The binder covers a patch of beta sheet on bacterial ketosteroid isomerase, along with nearby loops and part of a helix. Nonpolar and aromatic side chains line this surface, with charged ones among them. The structures and outcomes that follow are a model's predictions, and none has been measured.

Target sequence: MSLNAESERIIRELYAAAEVQDVEKFISLFTEDGTFNDESAGKIYTGKKELGLPVEIYATAFPDMHRELYDMYVSGDVVVVELSLNGTHKGPLALPAGTIPATGNEIHAPCCDVFRIINGKVQSFNCYTAATVMLGQLGVLGNLGAAIAGAGK

Starting binder, a 69-residue minibinder: MAEEIIEEVDRLFMHPEEFTLEEILDLYDRVLNDEEIQKDPELFEILAKKVARLDIEKAKEIVEKQQNS

Modelled complex:
Amino acid sequence: MSLNAESERIIRELYAAAEVQDVEKFISLFTEDGTFNDESAGKIYTGKKELGLPVEIYATAFPDMHRELYDMYVSGDVVVVELSLNGTHKGPLALPAGTIPATGNEIHAPCCDVFRIINGKVQSFNCYTAATVMLGQLGVLGNLGAAIAGAGK
Amino acid sequence: MAEEIIEEVDRLFMHPEEFTLEEILDLYDRVLNDEEIQKDPELFEILAKKVARLDIEKAKEIVEKQQNS
């Protein structure tokens, strides 16, 4: 199996784990010191206690979360994926700035994911979500502070 | 050409105000599809991150402008 094919396989396994909310499998695909950087939220997750949090957070907020992969670009041990995040906001969405209570609105948010792979595992995952598109779809962009108020600190 | 793409990414980084969203998306596609860049994973990663980050920053600017107008 070529390095490109192996890199693609690993990243498709990662998305498959996220899709079914298999948090333990998701974490297992990272190196011991691997990172998950949510660039639009300004939060870096690392270690067994943190790496699964983005999957759990989005699954809680969007129980029907679906990641639609449009294109995958593979260059050796680097993978770039163009996708969308899709779901219905039926639970709290815990962001670093605060928690947004369920709005009932649907999202279709563009995202670009950049992965670096070392020794068959994800060393870094940089997620570039169009958060302003998502927040606009949730109807909270005009008054984010009020939407967040009092939630889960 | 990889050199031209790299120069445009540098210009985008130094002078983001000179680019429209459509031009950023075009540069983004050119980075992702250039065969010479793709042969160098380290260069590919750096350029992909730069254009993906600036695309997010531009989206934020557009939305903030609409809210403040």
């Amino acid at each position: 199996m070529s390095l490109n094919a192996e890199s693609e396989r690993i990243i498709r396994e990662l998305y498959a784990a996220a899709e079914v909310q298999d948090v333990e499998k998701f974490i297992s695909l990272f190196t011991e010191d691997g990172t998950f950087n949510d660039e639009s939220a300004g939060k870096i997750y690392t270690g067994k206690k943190e790496l699964g949090l983005p999957v759990e957070i989005y699954a809680t907020a969007f129980p029907d979360m679906h990641r639609e992969l449009y294109d995958m670009y593979v260059s050796g041990d680097v993978v770039v994926v163009e996708l969308s995040l899709n779901g219905t906001h039926k639970g709290p969405l815990a962001l670093p700035a605060g928690t947004i209570p369920a709005t009932g609105n649907e999202i279709h948010a563009p995202c670009c994911d950049v992965f670096r792979i070392i020794n068959g595992k994800v060393q870094s995952f940089n997620c570039y979500t169009a958060a302003t598109v998502m927040l606009g779809q949730l109807g909270v962009l005009g008054n984010l502070g009020a939407a967040i108020a009092g939630a889960g600190k | 050409m990889a050199e031209e793409i790299i120069e445009e990414v540098d210009r985008l980084f130094m002078h983001p105000e000179e680019f429209t969203l459509e031009e950023i998306l075009d540069l983004y596609d050119r980075v992702l599809n250039d065969e010479e860049i793709q042969k160098d994973p380290e260069l590919f990663e750096i350029l992909a991150k730069k254009v993906a980050r600036l695309d997010i920053e531009k989206a934020k600017e557009i939305v903030e402008k609409q809210q403040n107008s």

Binder residues are spelled out, as in leucine 32, while three-letter names such as Tyr73 belong to the target. The binder makes contact mainly through its second and fourth helices. Each mutant is built on the baseline, the best design so far.

The first mutant changes proline 41 to leucine, isoleucine 56 to valine and lysine 60 to arginine, all in helix 4. The proline rests on Ser75 and Val78, the isoleucine on Tyr128 and Thr129, and the lysine on Thr132. Predicted affinity decreases sharply. The model finds no reliable binding arrangement, perhaps because leucine cannot mimic proline's compact ring.

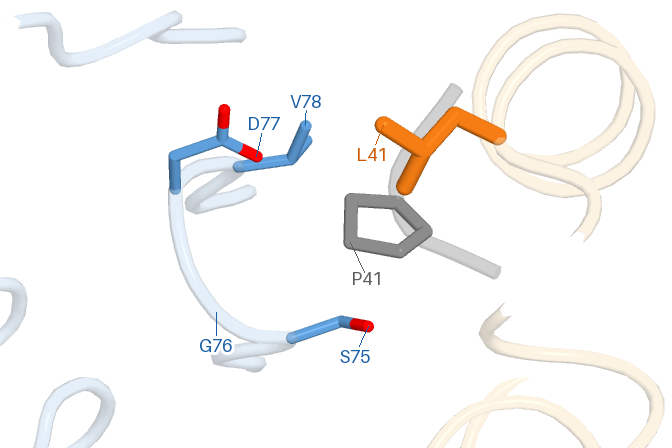
Proline 41 to leucine near Ser75 and Val78, with the old side chain gray, the new one orange and target residues blue. Here and below, any dashes link polar atoms that lie close in one sampled model; only those that persist from model to model count as bonds in the text.

Next come aspartate 29 to asparagine and phenylalanine 44 to tryptophan. The aspartate lies near the like-charged Glu82, while the phenylalanine nestles among Tyr73, Ser75, Val78 and Val80. This mutant badly underperforms in silico. Its placement is uncertain, and the larger ring may cost more than removing the repulsion gains.

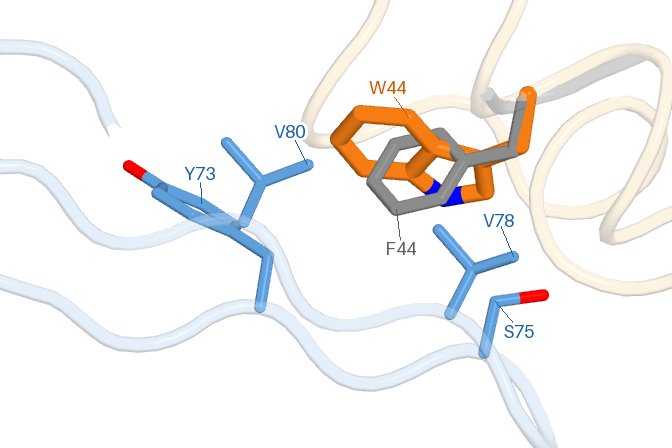
Phenylalanine 44 to tryptophan, overlaid on the baseline pose, with Tyr73, Val78 and Val80.

Proline 41 to glutamine and phenylalanine 44 to leucine alter the contacts around Ser75 and Val78. They accompany alanine 52 to valine, where alanine meets Cys112 and Tyr128. By the model, the mutant is far less likely to bind. No clear complex emerges; leucine may underfill the aromatic site, or valine may crowd the sheet.

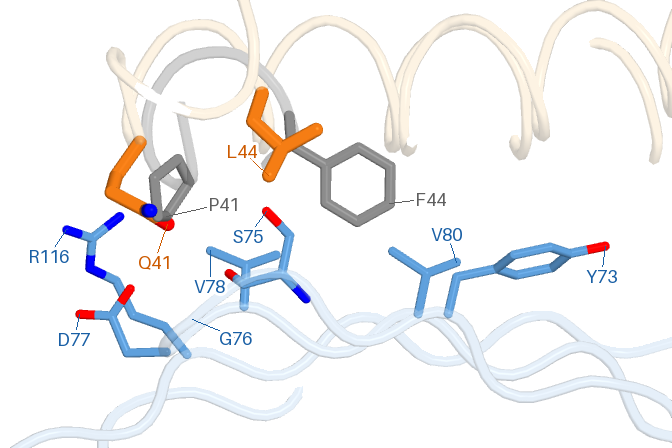
Phenylalanine 44 to leucine and proline 41 to glutamine, near Tyr73, Ser75 and Val78.

Proline 41 to threonine, over Ser75 and Val78, is combined with alanine 48 to isoleucine and arginine 53 to leucine. The alanine grazes Val80 and Val114, and the arginine pairs with Glu39 and leans on Tyr128. A large reduction in affinity is expected. Docking is unresolved, and leucine's inability to form the salt bridge is one possible cause.

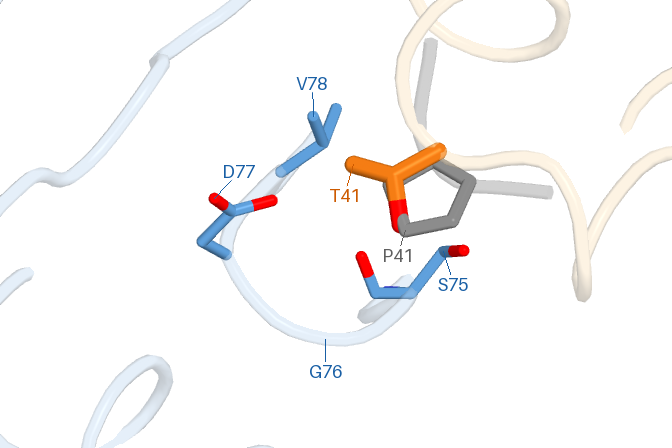
Proline 41 to threonine, overlaid on the baseline pose, with Ser75 and Val78.

Another mutant carries tyrosine 28 to phenylalanine, aspartate 40 to serine and proline 41 to valine. The tyrosine hydrogen-bonds to Glu82 and touches Cys112, the aspartate brushes Ser75, and the proline contacts Ser75 and Val78. Predicted affinity falls steeply. The model cannot place it, possibly because the aspartate and proline help start helix 4.

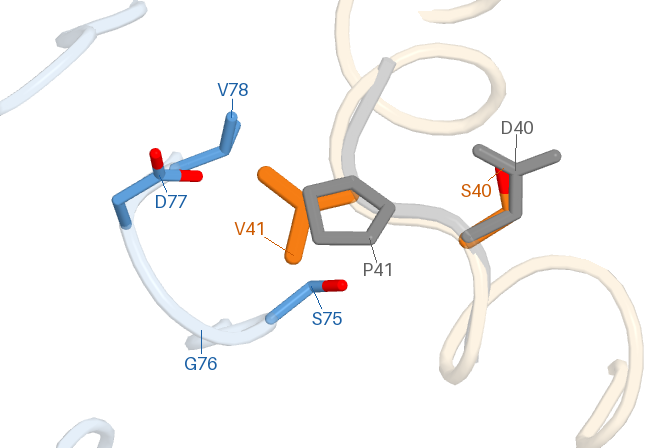
Proline 41 to valine and aspartate 40 to serine, overlaid on the baseline pose, with Ser75 and Val78.

Glutamine 38 to glutamate affects a helix 3 residue with a backbone hydrogen bond to Ser75, while arginine 53 to valine replaces the partner of Glu39. In silico, the pair greatly underperforms. No dependable pose remains. Both mutations make the binder more negative, which may suit this acidic target poorly.

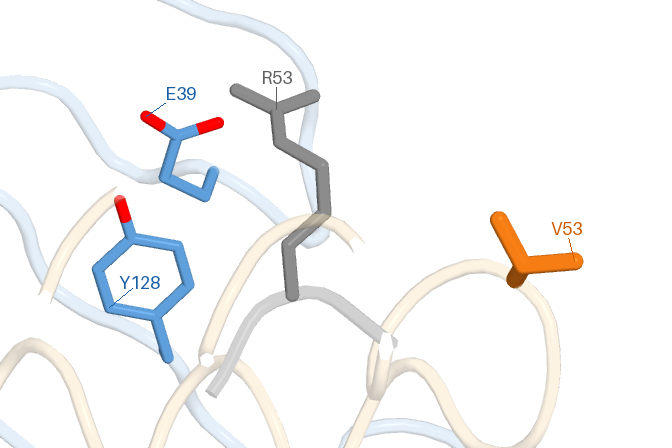
Arginine 53 to valine, overlaid on the baseline pose, with Glu39 and Tyr128.

Glutamate 45 to aspartate and arginine 53 to glutamate change the residues that form salt bridges with Arg116 and Glu39, respectively. Binding becomes much less likely, by the model. The geometry is undetermined, but aspartate may fall short of Arg116, and the new glutamate could repel Glu39.

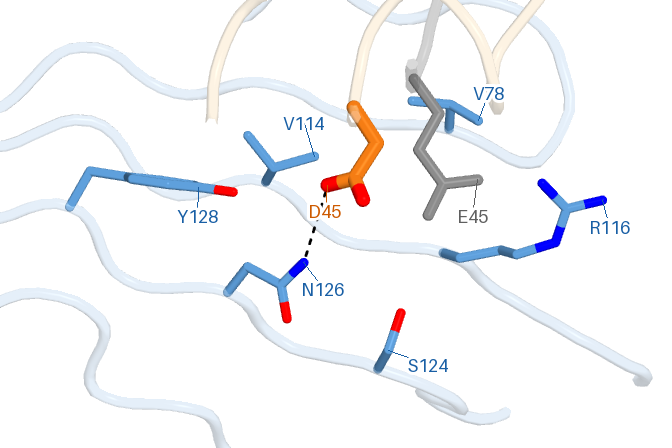
Glutamate 45 to aspartate, near Val78 and Arg116.

Aspartate 29 to tyrosine, beside Glu82, is paired with valine 63 to tryptophan, where valine lies against Thr132 and Leu141. Predicted affinity is about unchanged, and the baseline stays. The tyrosine packs against Glu82 and hydrogen-bonds to it, but the tryptophan finds no lasting contact. Leucine 32 also loses Glu82, and glutamine 67 loses its hydrogen bond to the Leu141 backbone. Gains and losses plausibly cancel.

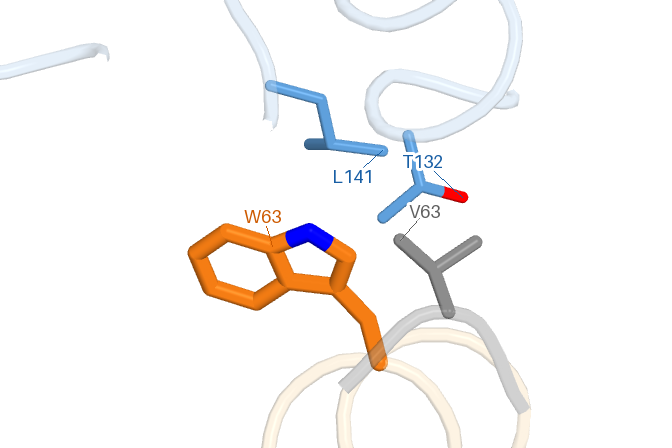
Valine 63 to tryptophan, near Thr132 and Leu141.

Leucine 32 to phenylalanine and phenylalanine 44 to tryptophan enlarge two residues that share Tyr73 and Val80. The mutations are expected to reduce affinity greatly. With no settled complex to inspect, overcrowding is only a guess, though both tryptophan 44 mutants fare alike.

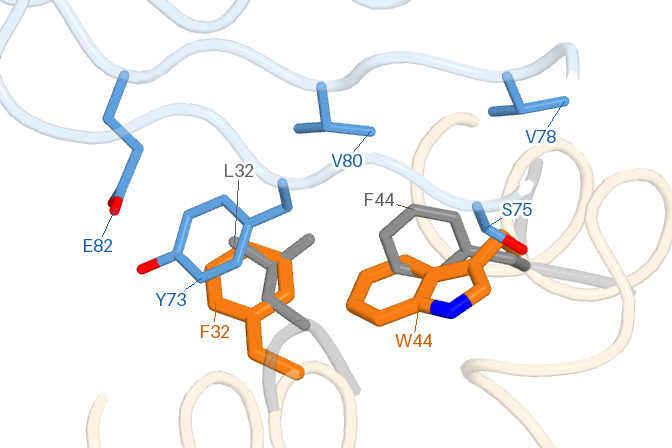
Phenylalanine 44 to tryptophan and leucine 32 to phenylalanine, overlaid on the baseline pose, with Tyr73 and Val80.

Leucine 32 to isoleucine reshapes the side chain on Tyr73, Val80 and Glu82, and glutamine 67 to asparagine shortens the one reaching the Leu141 backbone. The mutant underperforms by a wide margin in silico. Its position is unclear, suggesting that branching or reach matters even when the chemistry is conserved.

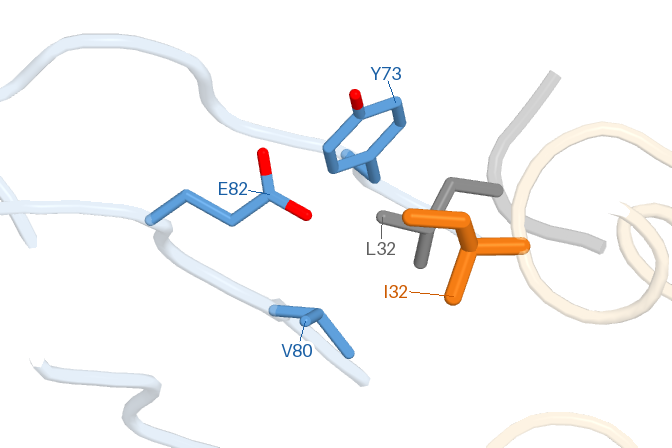
Leucine 32 to isoleucine, near Tyr73, Val80 and Glu82.

Leucine 32 to histidine, on that same patch, comes with proline 41 to valine, over Ser75 and Val78. Predicted affinity drops heavily. No convincing pose appears. Like phenylalanine and isoleucine, histidine may fit leucine's space poorly, although none of them is tested alone.

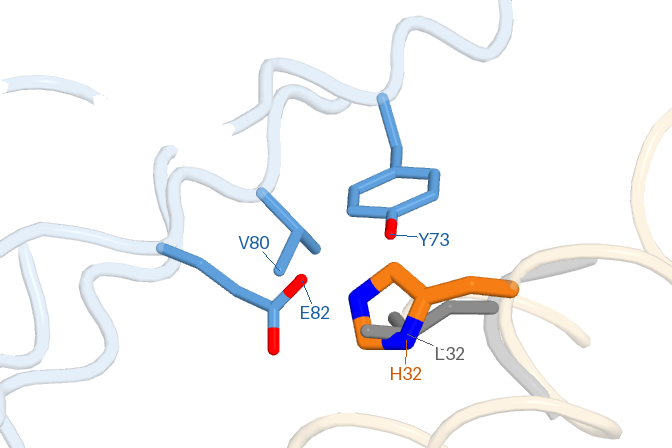
Leucine 32 to histidine, overlaid on the baseline pose, with Tyr73, Val80 and Glu82.

Proline 41 to histidine joins lysine 49 to glutamate and alanine 52 to glutamate. The proline covers Ser75 and Val78, the lysine lies along Val114, Asn126 and Tyr128 and hydrogen-bonds to Asn126, and the alanine faces Cys112 and Tyr128. This mutant is much less likely to bind, by the model. It has no well-defined pose, and burying two carboxylates against the sheet would probably be costly.

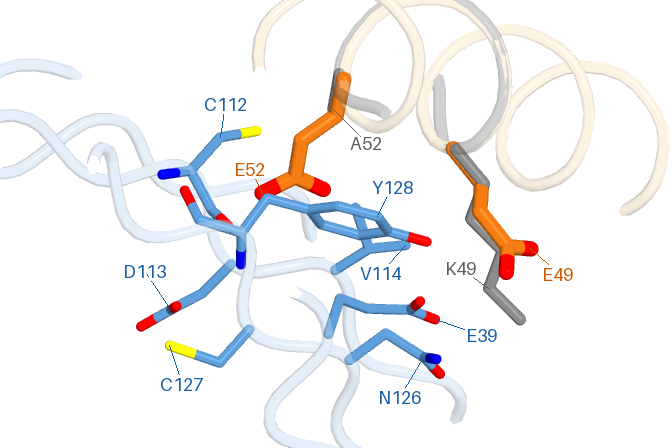
Alanine 52 to glutamate and lysine 49 to glutamate, overlaid on the baseline pose, with Cys112, Asn126 and Tyr128.

Aspartate 55 to serine and glutamate 57 to tyrosine change two helix 4 residues with no persistent target contact. Predicted affinity increases greatly, and this mutant becomes the baseline. The serine still makes no steady contact and the tyrosine only skims Glu39, so contacts explain little. Shedding two negative charges may ease repulsion from the target.

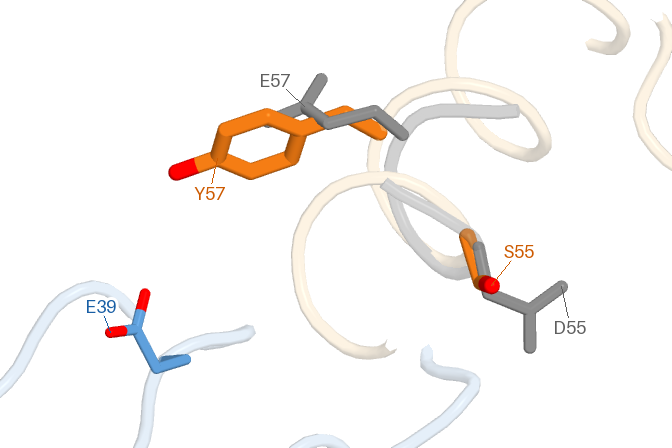
Glutamate 57 to tyrosine and aspartate 55 to serine, with Glu39.

On this baseline come asparagine 33 to lysine, glutamate 45 to aspartate and lysine 49 to phenylalanine. The asparagine grazes Tyr73, the glutamate touches Val78 and pairs with Arg116, and the lysine spans Val114, Asn126 and Tyr128. Affinity is expected to be far lower. The complex is poorly defined; aspartate may again be too short, or the ring too rigid to replace lysine.

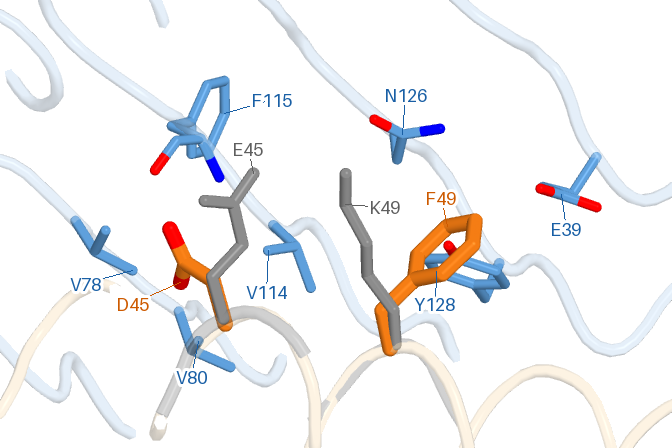
Glutamate 45 to aspartate and lysine 49 to phenylalanine, overlaid on the baseline pose, with Val78, Val114 and Tyr128.

Alanine 2 to serine, at a position without steady contact, accompanies aspartate 29 to threonine, near Glu82, and glutamine 38 to lysine, at the backbone bond to Ser75. The mutant strongly underperforms in silico. That bond survives and the repulsion disappears, while tyrosine 28 loses its hydrogen bond to Glu82. These small shifts do not readily explain the result.

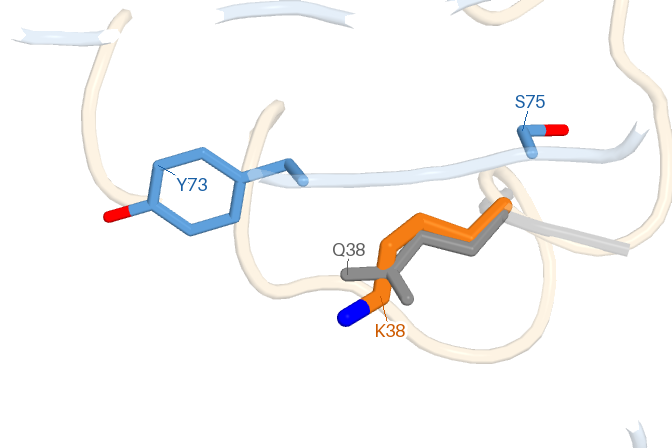
Glutamine 38 to lysine, near Tyr73 and Ser75.

Tyrosine 28 to phenylalanine, at Glu82 and Cys112, returns with asparagine 33 to arginine and lysine 60 to leucine. The asparagine and lysine lightly touch Tyr73 and Thr132, respectively. This mutant outperforms the baseline in silico and replaces it. Phenylalanine keeps only Cys112, arginine hydrogen-bonds to Tyr73, and leucine brushes Thr132 and Ile148. Aspartate 29 no longer sits close to Glu82, while alanine 52 loses Cys112 and arginine 53 loses Tyr128. The new bond and reduced repulsion may outweigh the losses, but no mutation is isolated.

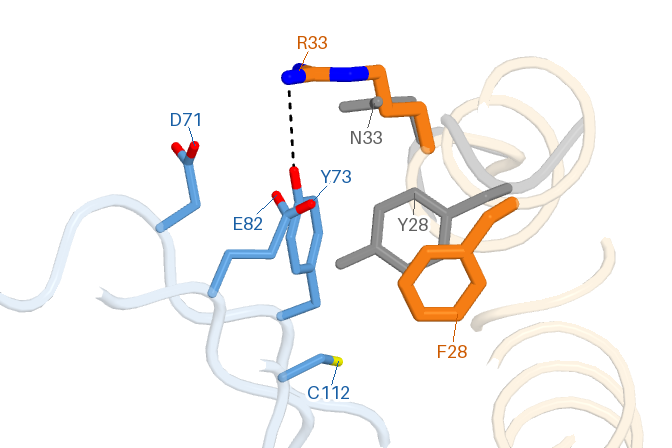
Tyrosine 28 to phenylalanine and asparagine 33 to arginine, near Tyr73, Glu82 and Cys112.

Proline 41 to tryptophan and isoleucine 56 to tyrosine put large rings where the old residues meet Ser75 and Val78, and Tyr128, respectively. Predicted affinity decreases drastically. The model settles on no pose, consistent with every other proline replacement, although the tyrosine could also interfere.

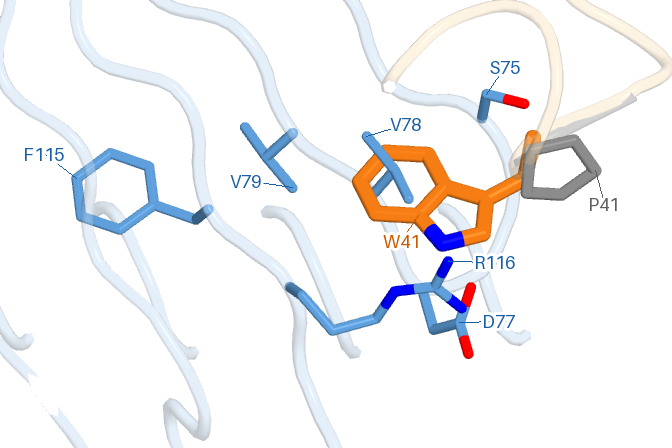
Proline 41 to tryptophan, overlaid on the baseline pose, with Ser75 and Val78.

Glutamine 38 to lysine, by Ser75, is combined with glutamate 45 to lysine, opposite Arg116, and serine 55 to glycine, which alters a residue without steady contact. By the model, binding is far less likely. No trustworthy arrangement is found. Lysine 45 would face a like charge, and glycine may loosen the helix.

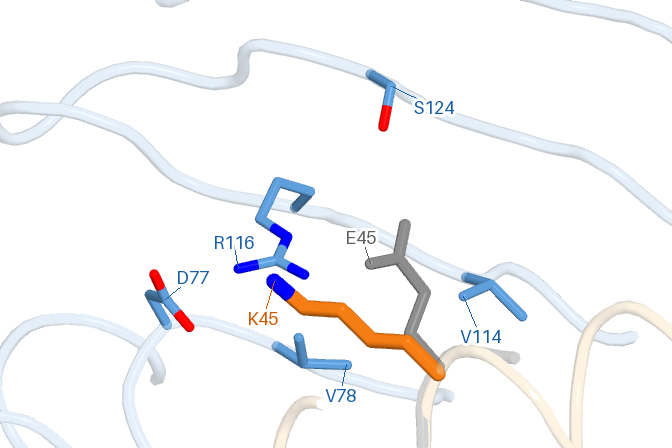
Glutamate 45 to lysine, overlaid on the baseline pose, with Val78 and Arg116.

The best design carries phenylalanine 28, arginine 33, serine 55, tyrosine 57 and leucine 60. It far outperforms the starting binder in silico, with a confidently modelled interface.

Final sequence: MAEEIIEEVDRLFMHPEEFTLEEILDLFDRVLRDEEIQKDPELFEILAKKVARLSIYKALEIVEKQQNS

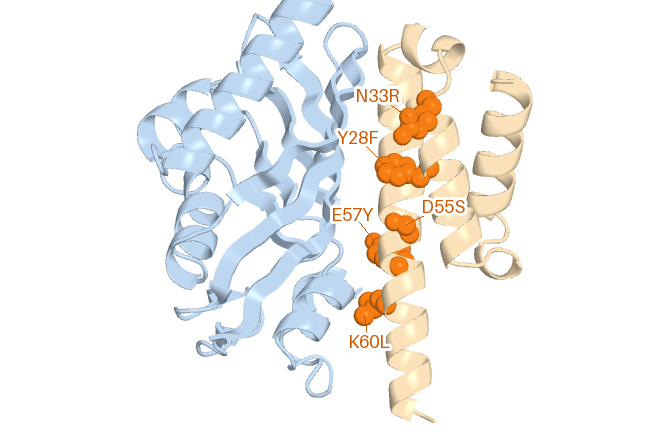
The final complex, with the target pale blue, the binder pale orange and the mutated side chains as orange spheres.

Since mutations always come in groups, the needs of single positions are inferences. The predictions favor a snug nonpolar core: leucine 32 and phenylalanine 44 over Tyr73 and Val80, compact proline 41 on Ser75 and Val78, and small alanine 52 with isoleucine 56 on Tyr128. Lysine 49 lays its flexible chain across Val114, Asn126 and Tyr128. Long, complementary charges flank this core, with glutamate 45 facing Arg116 and arginine 53 facing Glu39. Glutamine 38 keeps the backbone bond to Ser75, while valine 63 and glutamine 67 hold the region around Leu141.

The room for improvement appears to lie at the rim, where the model favors neutral residues at 55 and 57 together, and arginine 33 reaching Tyr73 in company with phenylalanine 28 and leucine 60. The predictions argue against replacing proline 41, resizing the core side chains, shortening or reversing the salt-bridge partners, and adding negative charge against the sheet.